Researcher: An aspartate in a target loop, met by three binder residues at once, stands out at this site. The target is a DUF3343 domain-containing protein from Clostridia, possibly just one domain of it, and the binder is a nanobody.

Target sequence: MNEMYIISFNSTHQAIKCDKLFGKNEMDYTVLPTPREITQSCGMSIAFAIEDIDNIKEIINQNQIEYKGIYKIYKQDGKKQVEEIN

Starting nanobody: QVQLVESGGGLVQPGGSLRLSCAASGFTFSLAVLGWFRQDPGKEREFVAALNTFTGSTAYADSVKGRFTISRDNAKNTLYLQMNNPKPEDTAVYYCARRAGGIISPDPEEYDYWGQGTQVTVSS

Backbone model:
Amino acid sequence: MNEMYIISFNSTHQAIKCDKLFGKNEMDYTVLPTPREITQSCGMSIAFAIEDIDNIKEIINQNQIEYKGIYKIYKQDGKKQVEEIN
Amino acid sequence: QVQLVESGGGLVQPGGSLRLSCAASGFTFSLAVLGWFRQDPGKEREFVAALNTFTGSTAYADSVKGRFTISRDNAKNTLYLQMNNPKPEDTAVYYCARRAGGIISPDPEEYDYWGQGTQVTVSS
């Protein structure tokens, strides 16, 4: 996979809440430690398929989920790049 | 429309080896937790091993550690179980299972899709 999309959280509680909500909505996703390219502190993130971005935003808004940001991570010239999206 | 199709089962001698495959479709393979479970008739499904296809993290049941290796090929959407030094007690139907997101879990109730299974028989 040449690119990935993640939503990062400031708390494990918010990440776990999203895990349950995304699972109930039959989304393709996985939980991972927040990449160091985004933060050097311990954190939790969810990787998701870009096709679900609008569904994710709707779920986050409806449940008032607090999150750090939504990011695209990809390689350009052999180096990882991080782009905050929206 | 999620499909998991196991293959590679059969008869194997103790001390030999066998590799199981699970061909997956209908979901984003690289965004999943995939696992192998096994079941004897009349018993509950027993955890064997699981892998997070995104991170590569793995977990194994104590009974198979050092003998079985779980792996995947994200380009082929395929999960593997390499069974080395199988024992008669490893005889079972082996199932591939999928869980969206989350932490690797040994609990079969956390897995939402299952294959139809492949029989592994270790001769005595």

How do the two meet?

Modeller: All the structures and outcomes here are computed predictions, and none comes from an assay. Numbering runs sequentially along each chain, with no antibody scheme. That aspartate is target D28, contacted by binder T28 and L31 in CDR1 and by R98 in CDR3, which forms a salt bridge. In CDR2, N52 hydrogen-bonds to target T30, with F54 lying alongside. Each trial is compared with the working design, the best one so far.

Researcher: Binder L31 rests against target D28, Y29, A47, F48 and A49. Does L31I improve predicted binding?

Modeller: No, it makes it worse, and the model cannot place the binder reliably. Isoleucine is just as greasy, but it branches closer to the backbone, so shape probably matters here. L31 stays.

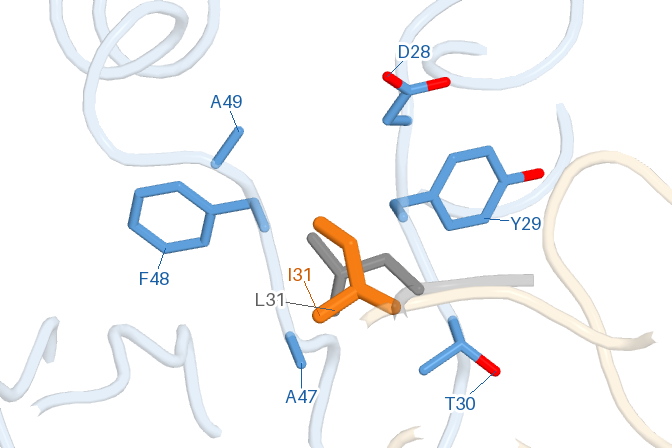
Binder L31I near target D28, Y29 and A47 to A49, with the old side chain gray, the new one orange and target residues blue. Only one of the repeated predictions is pictured each time, with dashes for its possible hydrogen bonds; some don't hold up in repeat predictions, and the text doesn't count them.

Researcher: In CDR3, binder G102 grazes target T30 and V31, and Y113 brushes target E26. Is predicted binding impaired by G102L with Y113R?

Modeller: Yes, impaired, with no dependable docking. Leucine may crowd the target strand, but either mutation could be responsible. Both are dropped.

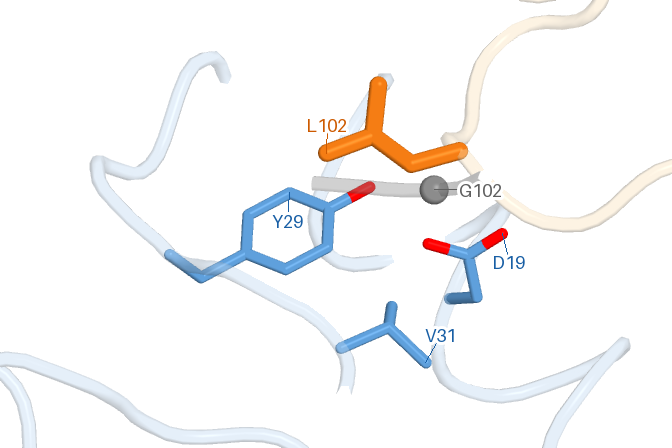
Binder G102L with target D19, Y29 and V31.

Researcher: Binder G101, also in CDR3, makes a backbone-to-backbone hydrogen bond with target Y29. Does G101W reduce the expected affinity?

Modeller: Yes, it seems to decrease, and the binder's placement becomes uncertain. A broad, rigid indole may be hard to fit between the target's helix and strand. We keep glycine.

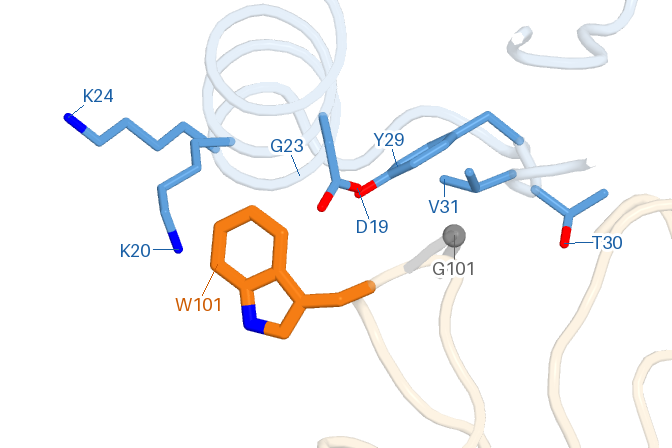
Binder G101W with target D19, K20, G23 and Y29.

Researcher: Binder T28 lies against target D28 and hydrogen-bonds to it through both side chain and backbone. If the binder carried T28A, would modelled binding get stronger?

Modeller: No, it would stay about the same. Alanine loses the hydroxyl's bond but keeps the backbone bond and the packing, which suggests the hydroxyl adds little. With no gain, T28 remains.

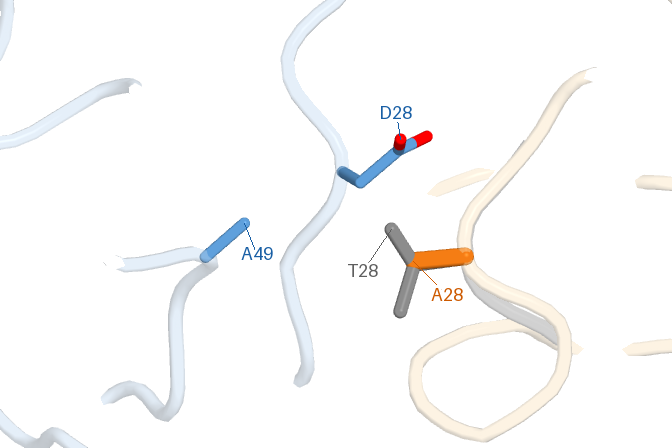
Binder T28A with target D28 and A49.

Researcher: Binder F54 covers target M4, T30, L32 and A47. Is F54I predicted to be deleterious?

Modeller: Yes, deleterious, and no trustworthy complex emerges. These strand residues form a mostly nonpolar patch, which a flat ring probably spans better than a shorter, branched chain. F54 is retained.

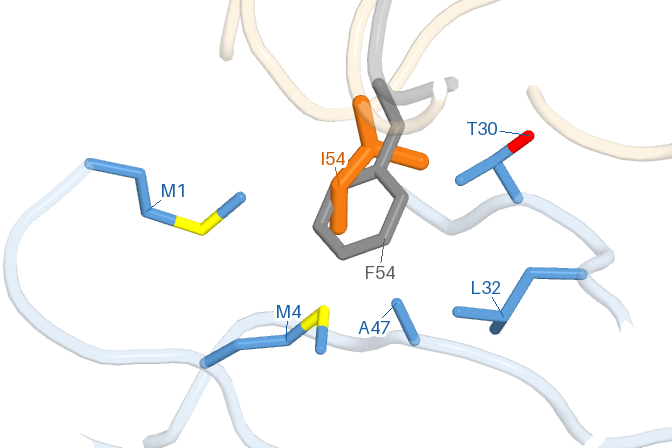
Binder F54I with target M4, T30, L32 and A47.

Researcher: Return to binder G101 and its backbone bond with target Y29. Can you tell me whether G101E improves or worsens predicted binding?

Modeller: It improves it greatly, and E101 enters the working design. The glutamate lies against K20 on the target helix, though it also sits near the like charge of D19. Position 101 gives up its bond to Y29, while binder L31 gains a backbone bond there. Binder N52 now also packs against target T30 and bonds to the backbone of V31. I infer that a flexible polar side chain suits the helix and lets the loops settle better, despite the imperfect charge match.

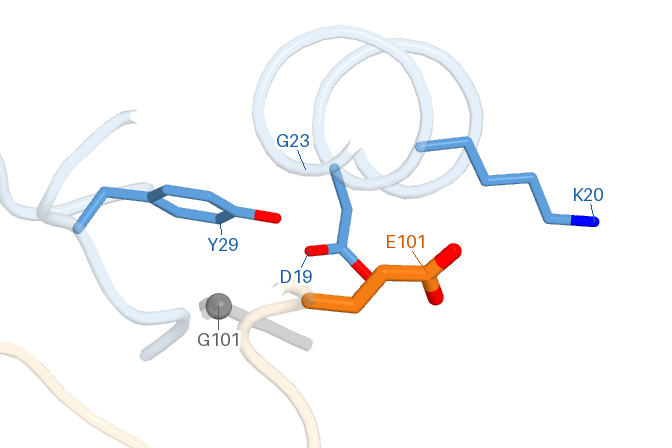
Binder G101E with target D19, K20, G23 and Y29, the old binder laid onto the new pose.

Researcher: The backbone of binder G102 now hydrogen-bonds to target D19, Y29, T30 and V31, while its neighbour I103 contacts D19 and V31. Does G102Y with I103L improve predicted binding?

Modeller: No, it makes it far worse, and the binder docks differently. Y102 lands on target M4 and L32, and L103 on N2, E3, I73, Y74 and K75. Tyrosine may not fit where glycine approaches so closely, although the two mutations' effects cannot be separated. Neither is kept.

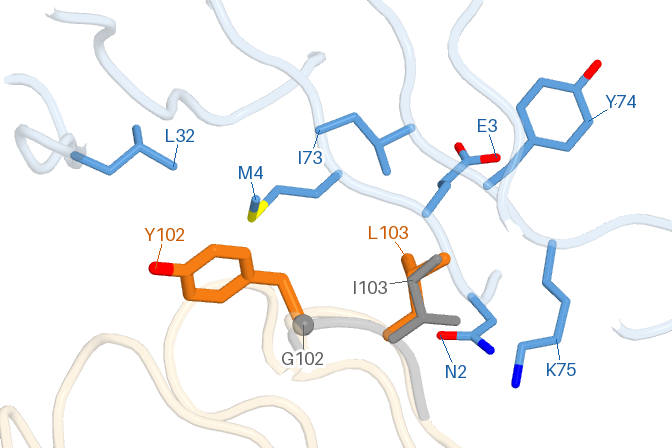
Binder G102Y and I103L with target N2, E3, M4, L32 and I73 to K75, the old binder laid onto the new pose.

Researcher: Binder F54 still sits over target M4, T30, L32 and A47. Is modelled binding impaired by F54Y?

Modeller: Yes, impaired. The ring keeps M4, T30 and L32 but loses A47. The added hydroxyl may shift it, since burying a polar group without a partner is costly. Phenylalanine stays.

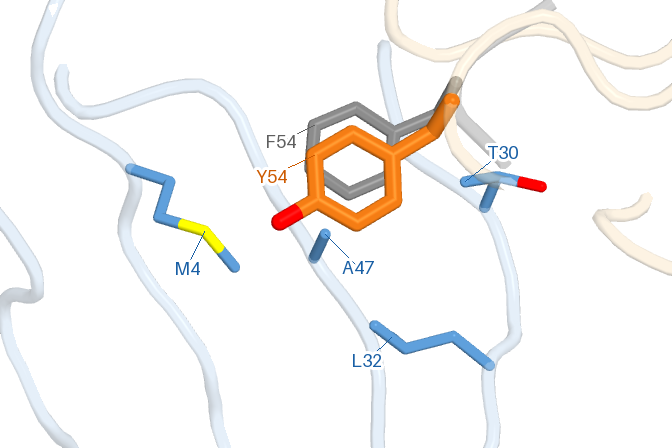
Binder F54Y with target M4, T30, L32 and A47.

Researcher: In CDR3, binder A100 now touches target G23, and E109 has no lasting target contact. Does A100Q with E109D reduce the expected affinity?

Modeller: No, it seems to increase, and both join the working design. Q100 contacts target G23 and E26 and hydrogen-bonds to the backbone of M27, while D109 makes no consistent contact. Binder E101 gains a salt bridge with target K20, though binder R99 now lies near that same positive charge. Glutamine's reach and amide offer a plausible explanation, but neither mutation is tested alone.

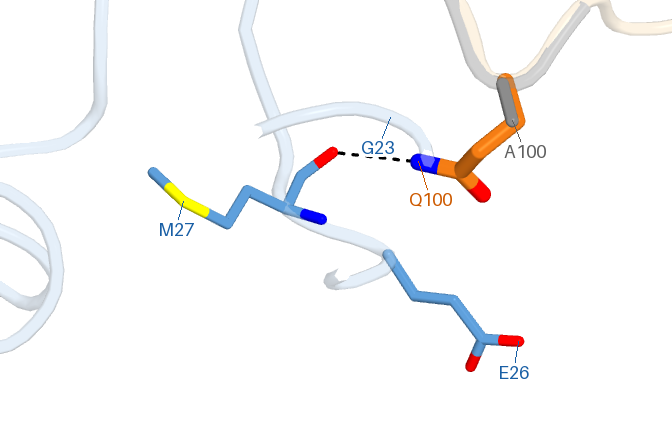
Binder A100Q with target G23, E26 and M27.

Researcher: Binder T28 bonds to target D28, and the G102 backbone to target D19 and Y29 through V31. If the binder carried T28S and G102S, would predicted binding get stronger?

Modeller: No, it would weaken sharply, with no reliable placement. Since alanine is tolerated at 28 in an earlier design, I suspect G102S, though this trial does not isolate it. Both are discarded.

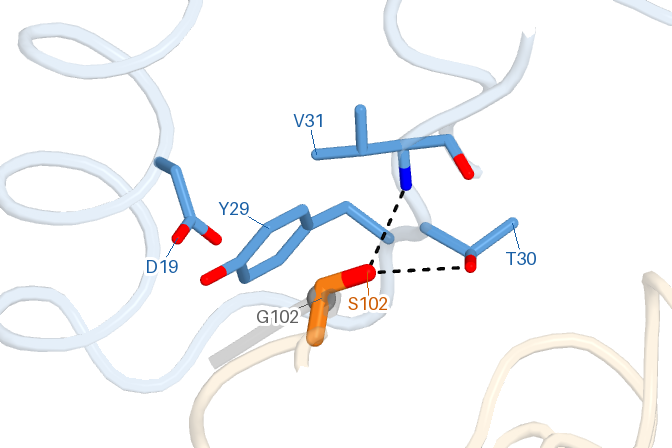
Binder G102S with target D19, Y29, T30 and V31.

Researcher: Binder F27, in CDR1, only skims target D28. Is F27L deleterious in the predictions?

Modeller: Yes, severely, and the docking becomes uncertain. So faint a contact does not explain that. This phenylalanine often supports the CDR1 fold in nanobodies, so the effect may be indirect. F27 stays.

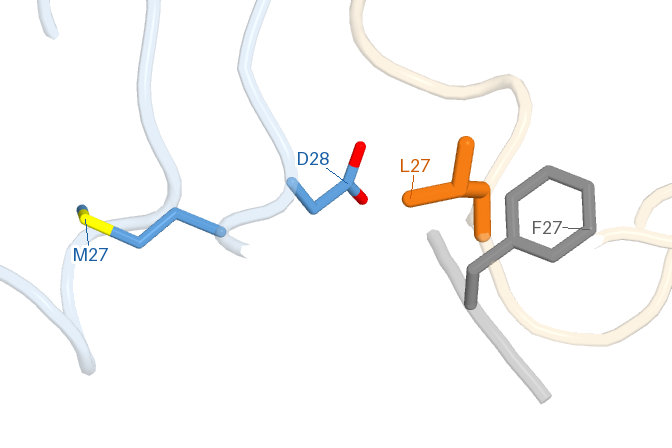
Binder F27L with target M27 and D28.

Researcher: Binder L31 retains its packing on target D28, Y29 and A47 to A49, plus its backbone bond to Y29. Can you tell me whether L31F improves or worsens modelled binding?

Modeller: It worsens it greatly, leaving no credible arrangement. The ring is probably too bulky for this spot and could push the backbones apart. We keep leucine.

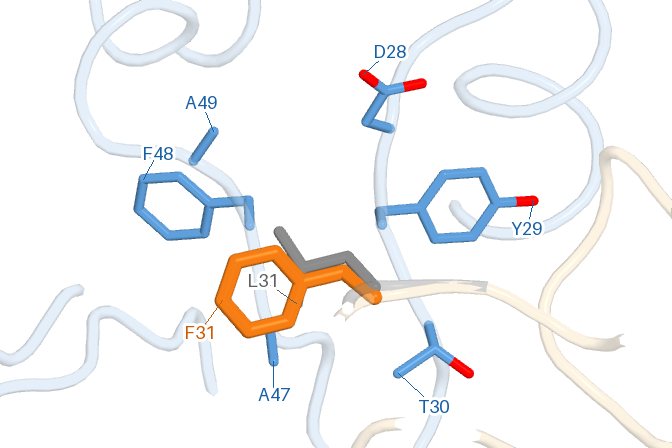
Binder L31F with target D28 to T30 and A47 to A49, the variant laid onto the earlier pose.

Researcher: Take binder F54 again, on target M4, T30, L32 and A47. Does F54E improve predicted binding?

Modeller: No, it makes it much worse, and the model finds no settled complex. Glutamate removes the ring and presumably puts a charge on a greasy surface with nothing to offset it. It is rejected.

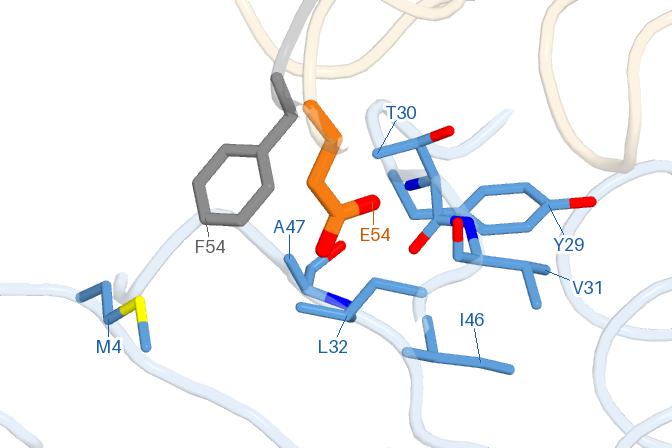
Binder F54E with target M4, T30, L32 and A47, the variant laid onto the earlier pose.

Researcher: Binder F54 covers that patch, and I103 leans on target D19 and V31. Is expected binding impaired by F54S with I103V?

Modeller: Yes, heavily, and the binder's position is left in doubt. Both side chains shrink, so lost nonpolar packing is a likely cause, but I cannot apportion it. Neither is carried forward.

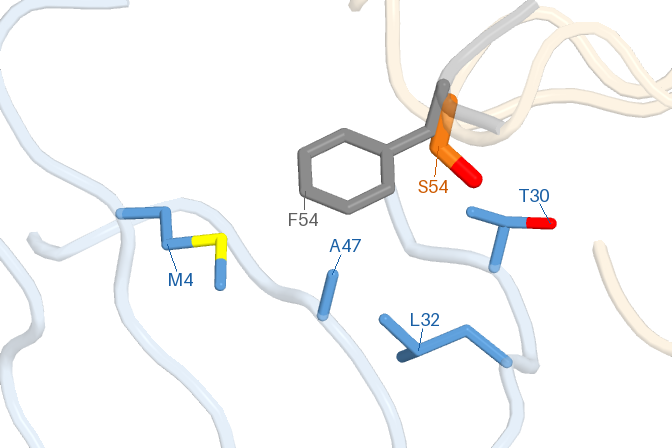
Binder F54S with target M4, T30, L32 and A47, the variant laid onto the earlier pose.

Researcher: Binder G102 engages target D19, Y29, T30 and V31 through its backbone. Does G102P alone reduce the predicted affinity?

Modeller: Yes, it seems to fall steeply, with no dependable docking. Proline adds bulk, lacks the backbone NH and restricts the loop's angles, any of which could break those bonds. Glycine remains.

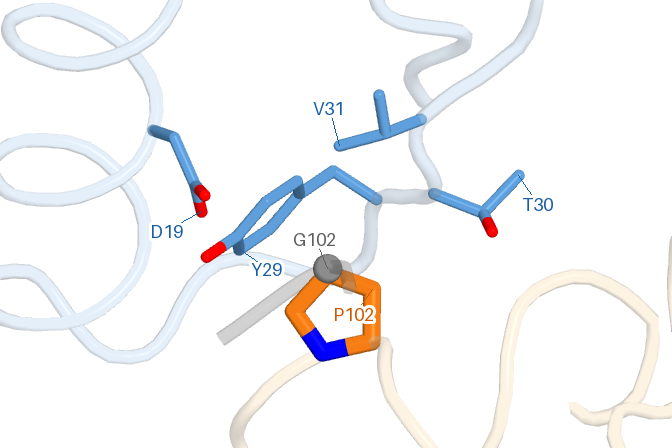
Binder G102P with target D19, Y29, T30 and V31.

Researcher: Binder E101 packs and forms a salt bridge with target K20, close to D19. If the binder carried E101R, would modelled binding get stronger?

Modeller: Yes, it would get stronger, and R101 enters the working design. Arginine lies along both D19 and K20 and forms a salt bridge with D19. The like-charge encounter between binder R99 and target K20 also disappears. The helix offers both charges, which may be why glutamate and arginine each help where tryptophan does not. Arginine appears to fit better by packing more broadly and turning the repulsion from D19 into attraction.

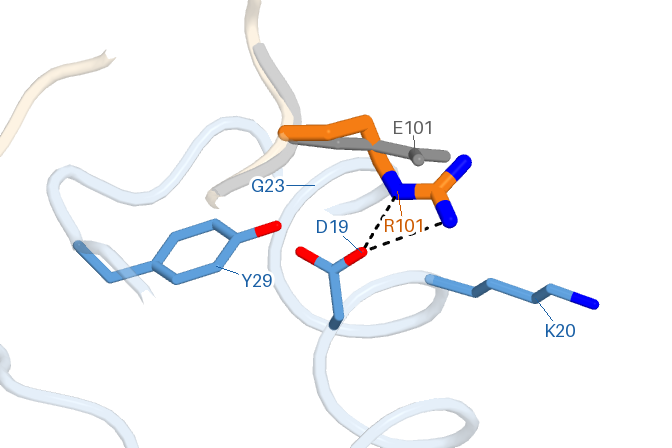
Binder E101R with target D19, K20, G23 and Y29.

Researcher: With R101 in place, binder L31 still contacts target D28, Y29 and A47 to A49. Is L31F predicted to be deleterious in this setting?

Modeller: Yes, strongly, and again the binder cannot be placed with confidence. The change in CDR3 apparently makes no extra room under CDR1, so L31 stays.

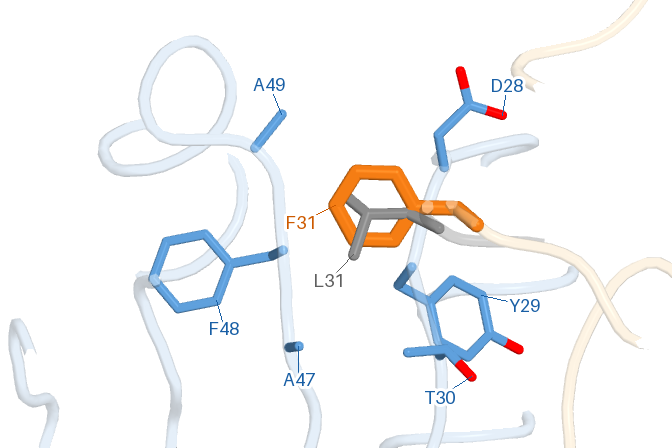
Binder L31F with target D28 to T30 and A47 to A49.

Researcher: In this design, binder F54 likewise rests on target M4, T30, L32 and A47. Can you tell me whether F54E improves or worsens predicted binding here?

Modeller: It worsens it by a wide margin, with no convincing complex. The salt bridge at 101 seemingly cannot make up for trading the ring for a charge. F54 is kept.

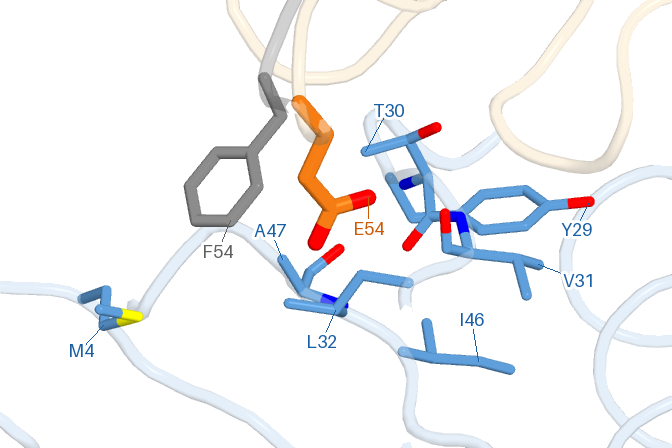
Binder F54E with target M4, T30, L32 and A47, the variant laid onto the earlier pose.

Researcher: The backbone of binder G102 still bonds to the acidic target D19 and to Y29 through V31. Does G102R improve predicted binding?

Modeller: No, it makes it far worse, and the docking is unreliable. Even with an acid nearby, there is probably no space for a side chain, which fits the decline in every variant that replaces this glycine. The working design is unchanged.

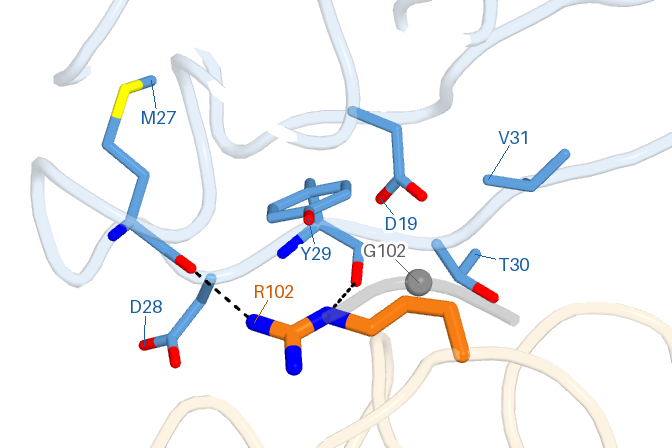
Binder G102R with target D19 and M27 to V31.

Researcher: Which design is best overall?

Modeller: The one carrying A100Q, G101R and E109D. It is predicted to bind far better than the start, and its interface is modelled with confidence.

Final nanobody: QVQLVESGGGLVQPGGSLRLSCAASGFTFSLAVLGWFRQDPGKEREFVAALNTFTGSTAYADSVKGRFTISRDNAKNTLYLQMNNPKPEDTAVYYCARRQRGIISPDPDEYDYWGQGTQVTVSS

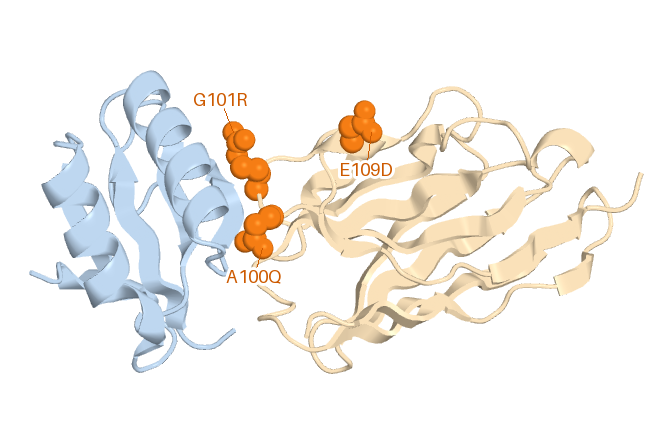
The whole final complex, with the target pale blue, the binder pale orange and side chains that differ from the start as orange spheres.

Researcher: What does this target want from a binder?

Modeller: The predictions favor close backbone contact with the target strand from Y29 to V31, supplied by binder L31 and G102 and supported by N52. They favor glycine at 102, leucine at 31 against target A47 to A49, and phenylalanine at 54 over the patch around target M4 and L32.

Toward the target helix, they favor a long, charged side chain at 101, with arginine facing D19 the best of those tried. Glutamine at 100 reaches the backbone of target M27, though its benefit is seen only together with D109. Binder I103 packs against target D19 and V31, and R98 pairs with target D28, but neither is tested alone. At binder 28, the backbone bond seems to matter more than the hydroxyl.

The predictions argue against side chains at 102, isoleucine or phenylalanine at 31, tryptophan at 101, and smaller, polar or charged replacements at 54. They also favor keeping binder F27, little as it touches the target.